Reading mutations in a nanobody against a WbqC family protein

The target is a bacterial WbqC family protein: MKIAIMQPYIFPYIGYFQLINAADIFVIYDDVNYIKQGWINRNYILANGKRQLITLELKGASSFKLINEITLGRNRKKLIKTIFQAYTKAPYFSEVFPLIEKILDFKNENLAAYITNSLENIIDFLDIRTDLVVSSRIEKSKDLKAQARVLDICRSLKGDAYINLTRGAALYSKDEFNKHSIKLYIIKKKDIAYKQFRNEYIHDLSIIDVLMFNPKDEIKKMLNAYELTE

The starting binder is a nanobody (VHH): QVQLVESGGGLVQAGGSLRLSCAASGSEFGFNEAGWYRQAPGKQREVVATSDREGDAEYADSVKGRFTISRDNDKNTVDLQMNNLKPEDTADYYCRATELDVVGFEVDYWGQGTQVTVSS

Predicted starting complex, target first:
Amino acid sequence: MKIAIMQPYIFPYIGYFQLINAADIFVIYDDVNYIKQGWINRNYILANGKRQLITLELKGASSFKLINEITLGRNRKKLIKTIFQAYTKAPYFSEVFPLIEKILDFKNENLAAYITNSLENIIDFLDIRTDLVVSSRIEKSKDLKAQARVLDICRSLKGDAYINLTRGAALYSKDEFNKHSIKLYIIKKKDIAYKQFRNEYIHDLSIIDVLMFNPKDEIKKMLNAYELTE
Amino acid sequence: QVQLVESGGGLVQAGGSLRLSCAASGSEFGFNEAGWYRQAPGKQREVVATSDREGDAEYADSVKGRFTISRDNDKNTVDLQMNNLKPEDTADYYCRATELDVVGFEVDYWGQGTQVTVSS
Repeated sequence: MKIAIMQPYIFPYIGYFQLINAADIFVIYDDVNYIKQGWINRNYILANGKRQLITLELKGASSFKLINEITLGRNRKKLIKTIFQAYTKAPYFSEVFPLIEKILDFKNENLAAYITNSLENIIDFLDIRTDLVVSSRIEKSKDLKAQARVLDICRSLKGDAYINLTRGAALYSKDEFNKHSIKLYIIKKKDIAYKQFRNEYIHDLSIIDVLMFNPKDEIKKMLNAYELTE
Repeated sequence: QVQLVESGGGLVQAGGSLRLSCAASGSEFGFNEAGWYRQAPGKQREVVATSDREGDAEYADSVKGRFTISRDNDKNTVDLQMNNLKPEDTADYYCRATELDVVGFEVDYWGQGTQVTVSS
């Protein structure tokens, strides 16, 4: 049973969904401190031939709060309009925009729950069968940190493998994972390109961009466009 | 690969000062958010100070006015100046940094820790 663990990200890029797809259980890491100016509540879309940052507004966000202690601000209708204007002429707009509206219209003010709902809707749309679980609901030792906490989560879920990002590989000891009978895998995204509007391809945008420009069958192929190595 | 290396811990008498330094190597990018955490024996790890990419800082109430976080994005360092140290500041201190990946992942790094002991 392969485990992956990540903070909740709003409309993340396709590599996040590759990680979900590669795992049997994906843990939404809602009980760690919020990180300002990261990907939890922000991502890039395509607008006017360039990257445009979109931000899900938060109320009273702080690095001293856990992600599951943060509430939403009031900009969701503005985000819907921004996405409409950016993608109204995209080939799959009619199919995808109702999904985006449903996600953004979700009535829950808790940031972690809101993003969890968005991820659930997108993986359902993409026929990803991975189980999503919320870290704060997993029995684990409160004193553990970093690698030790990851190992304890894997033990609690009866996982025998953990999938980590290429850039995070140096933070985790393969030997320490092996002592717990857990294989450590590294995931690396392969190059992906597709036609956007008339612009030169801009890579690594939000999943919104991928959905708007690609048929579902092609996206499913993209979900497998990675390497998994020991 | 990215490594965070802390230095500057040690034994100091109450009222004294220490400067902790955290140096990052192997990063293609400057860090996004960086900070210092601490864990006293028998207690949970707690955030002490954070600095965003622009240098805006937040501090725990217990250290406000005594501790100052600073960062040098050119050298990839994050320092914690600790003044007027108290025995309750005794802990293992950990550097944390996040890196914004060009592929859209935020990667979270931790140092090995440096011990600070404040004697009365």

Numbering is sequential along each chain, not by an antibody scheme. Every structure here, and every gain, loss or tie, is a computational estimate rather than a measurement.

The starting design leans heavily on CDR3. Binder F105 sits among target M6, Y13, G15, Y16 and L165, while binder E99 and D101 form salt bridges with target R167. CDR1 and CDR2 meet the target's loops around I35 to Q37 and S62 to F64, and the framework touches target F64, K145 and A170. Each variant is made from, and compared with, the best design so far, called the reference.

1. Q: Does L100D bind the target better or worse than the reference? A: Worse; predicted binding drops. In the reference, this CDR3 leucine rests against target W39. With aspartate, no reliable pose emerges, so there are no new contacts to inspect. In this setting, a charge may be a poor substitute for a nonpolar contact. The starting design remains the reference.

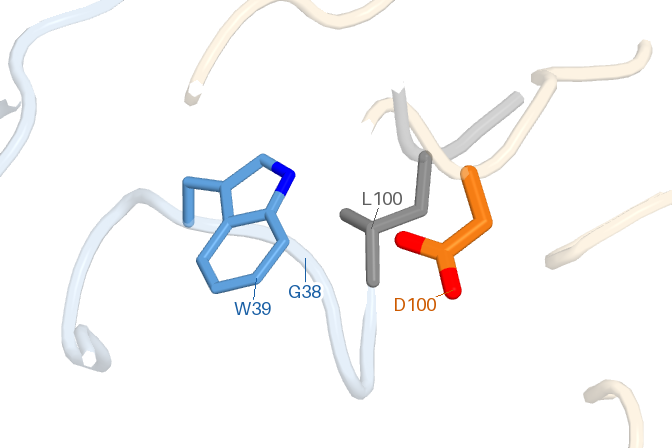
L100D near target G38 and W39, with the old side chain gray, the new one orange and target residues blue. These views use one predicted model apiece and draw its polar contacts as dashes; the description keeps to bonds found in a majority of the models.

2. Q: How is binding affected by Y59L together with E106R? A: Positively, and by a large predicted margin. In CDR2, position 59 only grazes target F64 as either residue. In CDR3, E106 lies against target I35 and G38, with a backbone hydrogen bond to target Y9. Arginine instead hydrogen-bonds to target Q7 and N33 and lies along target Q7, V32 and I35. The pose shifts: binder E33 gains a bond to target N33, and binder L100 leaves target W39. Arginine's long stem and hydrogen-bonding tip plausibly suit this mixed surface, though neither mutation is tested alone. Both carry forward.

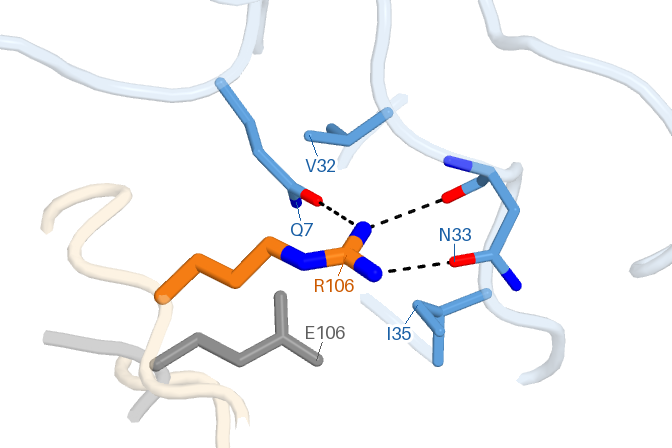
E106R with target Q7, V32, N33 and I35, the old binder laid onto the new pose.

3. Q: What is the expected effect of G55F? A: It is expected to diminish binding. Neither residue at this CDR2 position keeps a steady hold on the target, while a backbone hydrogen bond between binder G104 and target Q7 disappears. Local contacts do not explain the result; perhaps the loop needs glycine's flexibility. G55 stays.

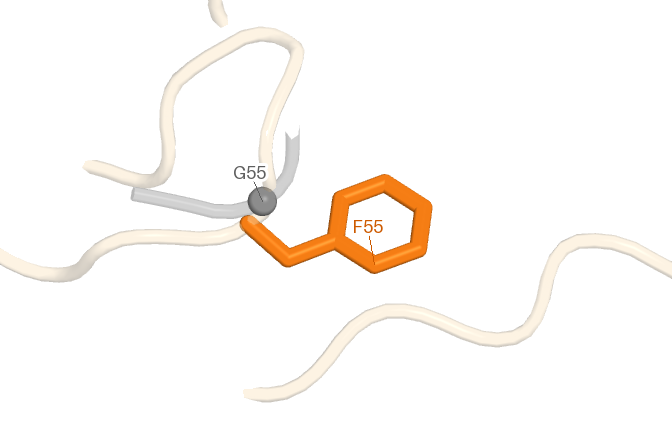
G55F, with no target residue close enough to draw.

4. Q: How does D101I look for binding? A: Very poor; predicted binding deteriorates sharply. In the reference, this CDR3 aspartate bonds to target Y9 through its backbone. The isoleucine variant has no dependable pose. Isoleucine could in principle make the same bond, so the cause may be a disturbed loop shape or the loss of negative charge near target R167. D101 stays.

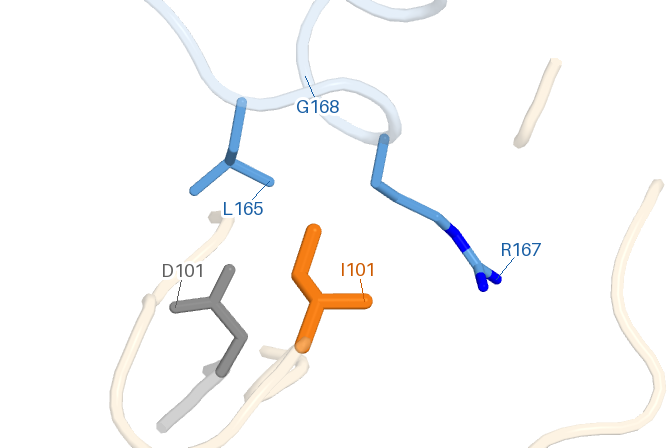
D101I near target L165, R167 and G168.

5. Q: Does E99Y with R106N leave binding better or worse? A: Far worse, by prediction. Both positions are in CDR3. E99 loses its salt bridge with target R167, and tyrosine finds no lasting contact. At 106, asparagine still bonds to target Q7, touches target I35 and adds a backbone bond to target Y9, but it no longer reaches target V32 or N33. The pose also moves. The lost charge pair, the shorter reach or both could be responsible. Neither mutation is kept.

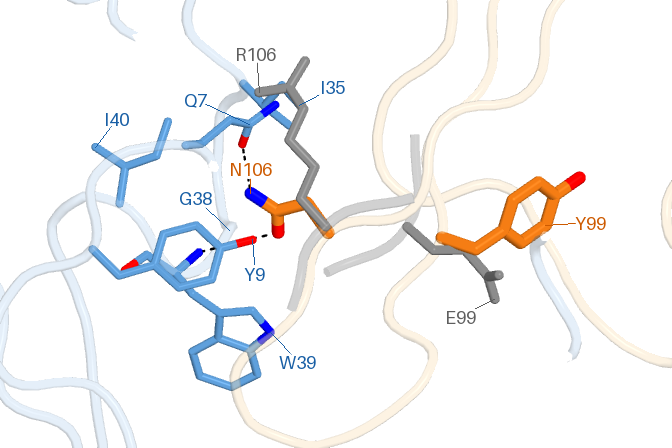
R106N and E99Y with target Q7, Y9, I35, G38, W39 and I40, the old binder laid onto the new pose.

6. Q: Would V102R bind better or worse than the reference? A: Better; modelled binding improves. This CDR3 valine touches target Y13 and W39. Arginine keeps the W39 contact and hydrogen-bonds to target N43 and the backbone of target D204, though binder R106 slips off target I35. The longer side chain seems to retain nonpolar contact while reaching polar partners that valine cannot use. V102R joins the reference.

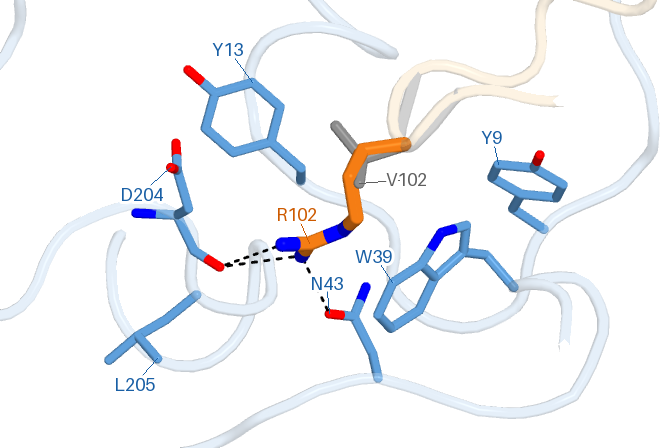
V102R among target Y9, Y13, W39, N43, D204 and L205.

7. Q: How is binding affected by V103F with R106M? A: Negatively, with a large predicted loss. At 103 in CDR3, phenylalanine keeps valine's contact with target Y13 but trades target L165 for D204. At 106, methionine merely rests on target Q7, giving up the hydrogen bonds to target Q7 and N33 and the contact with target V32. Binder E33 also loses target N33 and I35. Length without a polar tip may be insufficient at 106, but the bulkier ring at 103 could share the blame. The reference is unchanged.

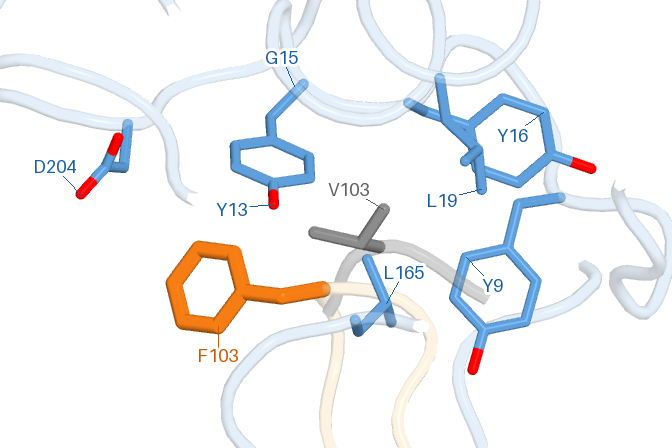
V103F among target Y9, Y13, G15, Y16, L19, L165 and D204.

8. Q: What is the expected effect of L100D on the current reference? A: It is expected to enhance binding. Leucine now lies against target I35. In a shifted pose, aspartate hydrogen-bonds to target Q7, Y9 and the backbone of W39, and nestles against target Y9 and G38. Binder Y37 gains a bond to target N33, while binder R102 loses its bond to target N43. The same mutation fares worse in variant 1, so context matters. Possibly the arginines now at binder 102 and 106, one replacing an acid, help accommodate a new negative charge. L100D carries forward.

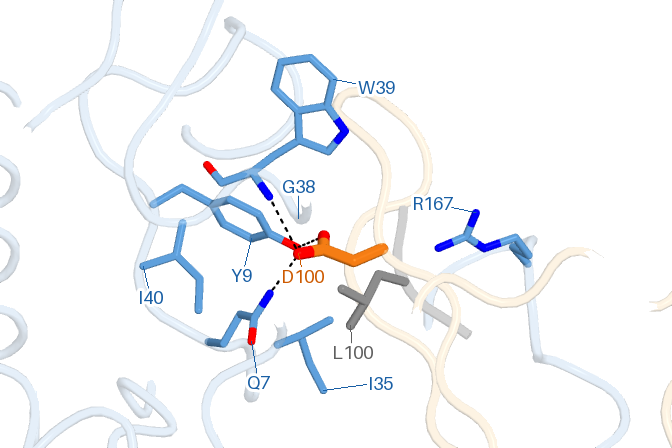
L100D among target Q7, Y9, I35, G38, W39, I40 and R167.

9. Q: How does L59R look for binding? A: Unremarkable, with predicted binding about unchanged. Arginine only brushes target F64, as leucine and tyrosine do. This CDR2 position appears too peripheral for its chemistry to matter much. L59 stays.

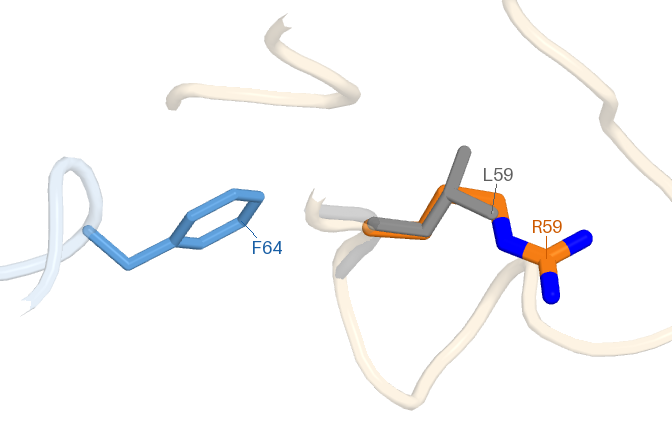
L59R beside target F64.

10. Q: Does R106G with D108N leave binding better or worse? A: Much worse, as computed. Glycine keeps the backbone bond to target Y9 but loses the side-chain contacts with target Q7, V32, N33 and I35. Nearby in CDR3, D108 barely reaches target L171, and asparagine adds only faint contact with target Q7 and I35. Removing arginine is the likelier cause, although the pairing prevents a firm assignment. Neither mutation is kept.

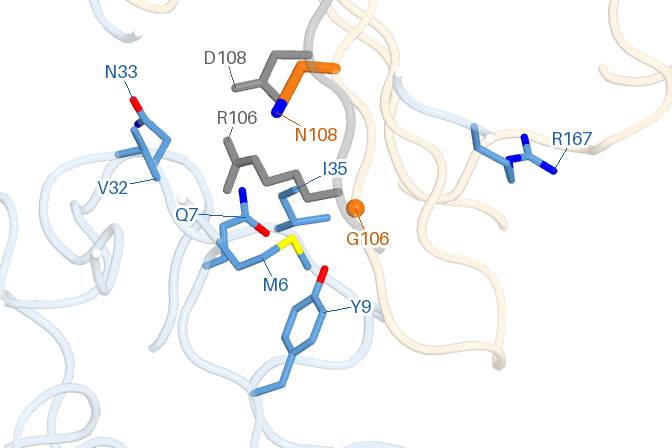
R106G and D108N with target M6, Q7, Y9, V32, N33, I35 and R167.

11. Q: Does Y109F bind better or worse than the reference? A: Neither; the prediction is about the same. Both rings sit against target L171, suggesting that the hydroxyl at this CDR3 position contributes little. Y109 stays.

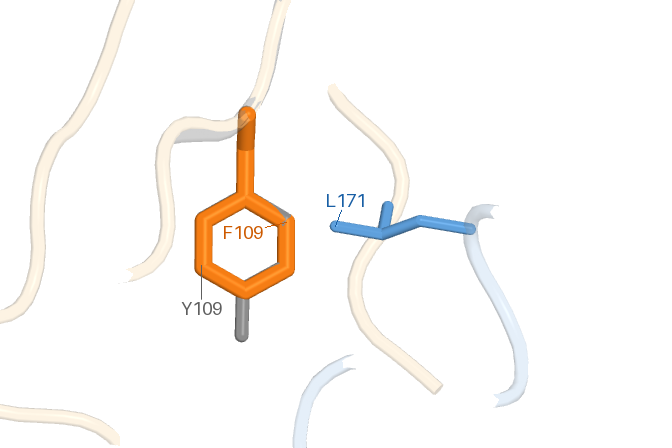
Y109F beside target L171.

12. Q: How is binding affected by E58T? A: Negatively; the predicted drop is large. This CDR2 glutamate forms a salt bridge with target K36, hydrogen-bonds to target S62 and S63, and lies against target S62 and F64. Threonine retains only the F64 contact. Short and uncharged, it apparently cannot tie these two target loops to the binder. E58 stays.

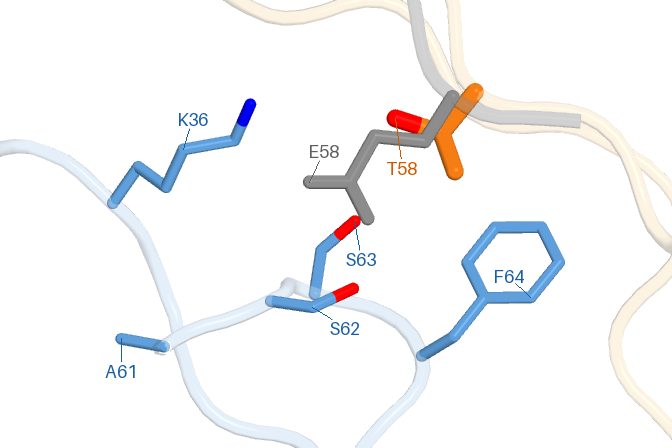
E58T with target K36, A61, S62, S63 and F64.

13. Q: What is the expected effect of G104F with F105Y? A: They are expected to have little effect. At 104 in CDR3, a backbone bond to target R167 gives way to phenylalanine resting on that residue. At 105, tyrosine keeps most of the pocket and adds a bond to the backbone of target Y16, but loses target Y13 and the backbone bond to R167. Binder D101 also loses its salt bridge with target R167. Gains and losses may cancel, so neither mutation is shown to be neutral alone. The reference stands.

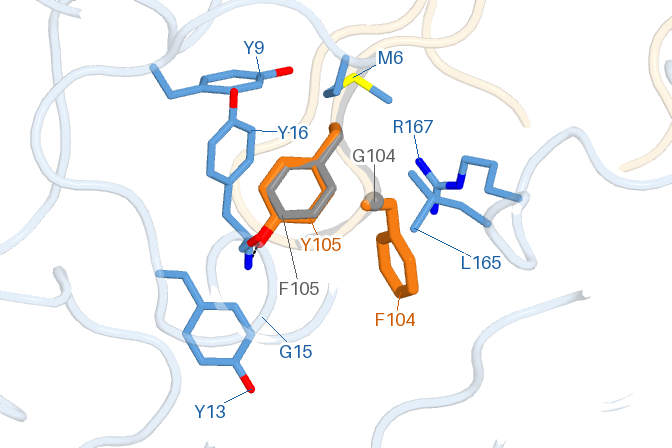
F105Y and G104F with target M6, Y9, Y13, G15, Y16, L165 and R167.

14. Q: How does E33R look for binding? A: Very poor; modelled binding falls steeply. This CDR1 glutamate lies against target I35 and hydrogen-bonds to target S63. With arginine, no trustworthy pose is found. Reversing the charge and adding bulk may disrupt that fit, but there is no structure to confirm it. E33 stays.

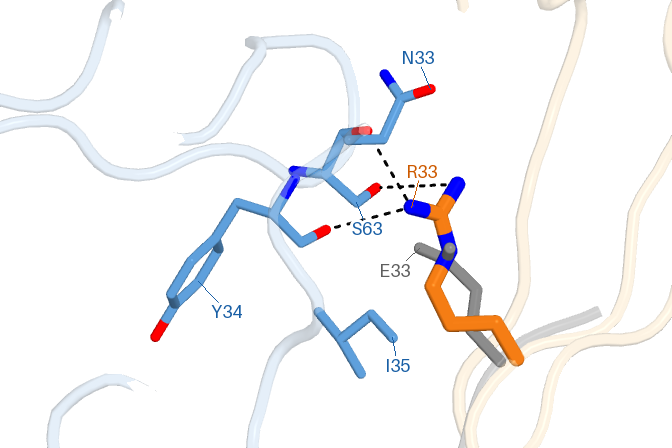
E33R near target N33, Y34, I35 and S63.

15. Q: Does E54G leave binding better or worse? A: Neither; predicted binding looks about equal. This CDR2 glutamate touches and hydrogen-bonds to target Q37, while glycine makes no steady contact. The bond seems dispensable, perhaps because water can satisfy both partners instead. E54 stays.

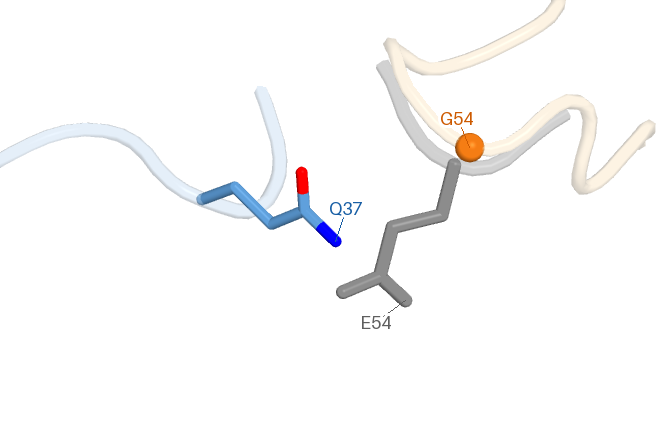
E54G beside target Q37.

The best design overall is variant 8, carrying Y59L, L100D, V102R and E106R. Its modelled interface is confident, and it is predicted to bind far better than the start.

Its sequence is: QVQLVESGGGLVQAGGSLRLSCAASGSEFGFNEAGWYRQAPGKQREVVATSDREGDAELADSVKGRFTISRDNDKNTVDLQMNNLKPEDTADYYCRATEDDRVGFRVDYWGQGTQVTVSS

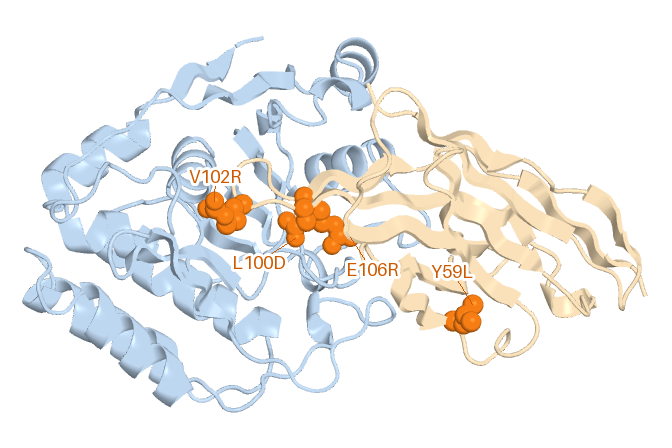
The whole final complex, with the target pale blue, the binder pale orange and side chains that differ from the start as orange spheres.

What does this target want from a binder? The predictions favor a CDR3 that combines nonpolar contact with well-placed polar groups. Arginine at binder 106 spans target Q7, V32, N33 and I35, though every test of that position includes a second mutation. Arginine at binder 102 lies along target W39 and reaches the backbone of D204. With those in place, aspartate at binder 100 is favored for bonding to target Q7, Y9 and W39. The best design also keeps acids at binder 99 and 101 facing target R167, and an aromatic ring at binder 105 in the pocket around target M6, Y16 and L165.

Outside CDR3, the predictions favor glutamate at binder 58 for target K36, S62 and S63, glutamate at binder 33 for target I35 and S63, and glycine at binder 55. Binder positions 54, 59 and 109 tolerate the substitutions tried. Avoid shortening and neutralizing E58, reversing the charge of E33, making D101 hydrophobic, adding bulk at G55 or giving up R106, and recheck a mutation whenever its neighbors change.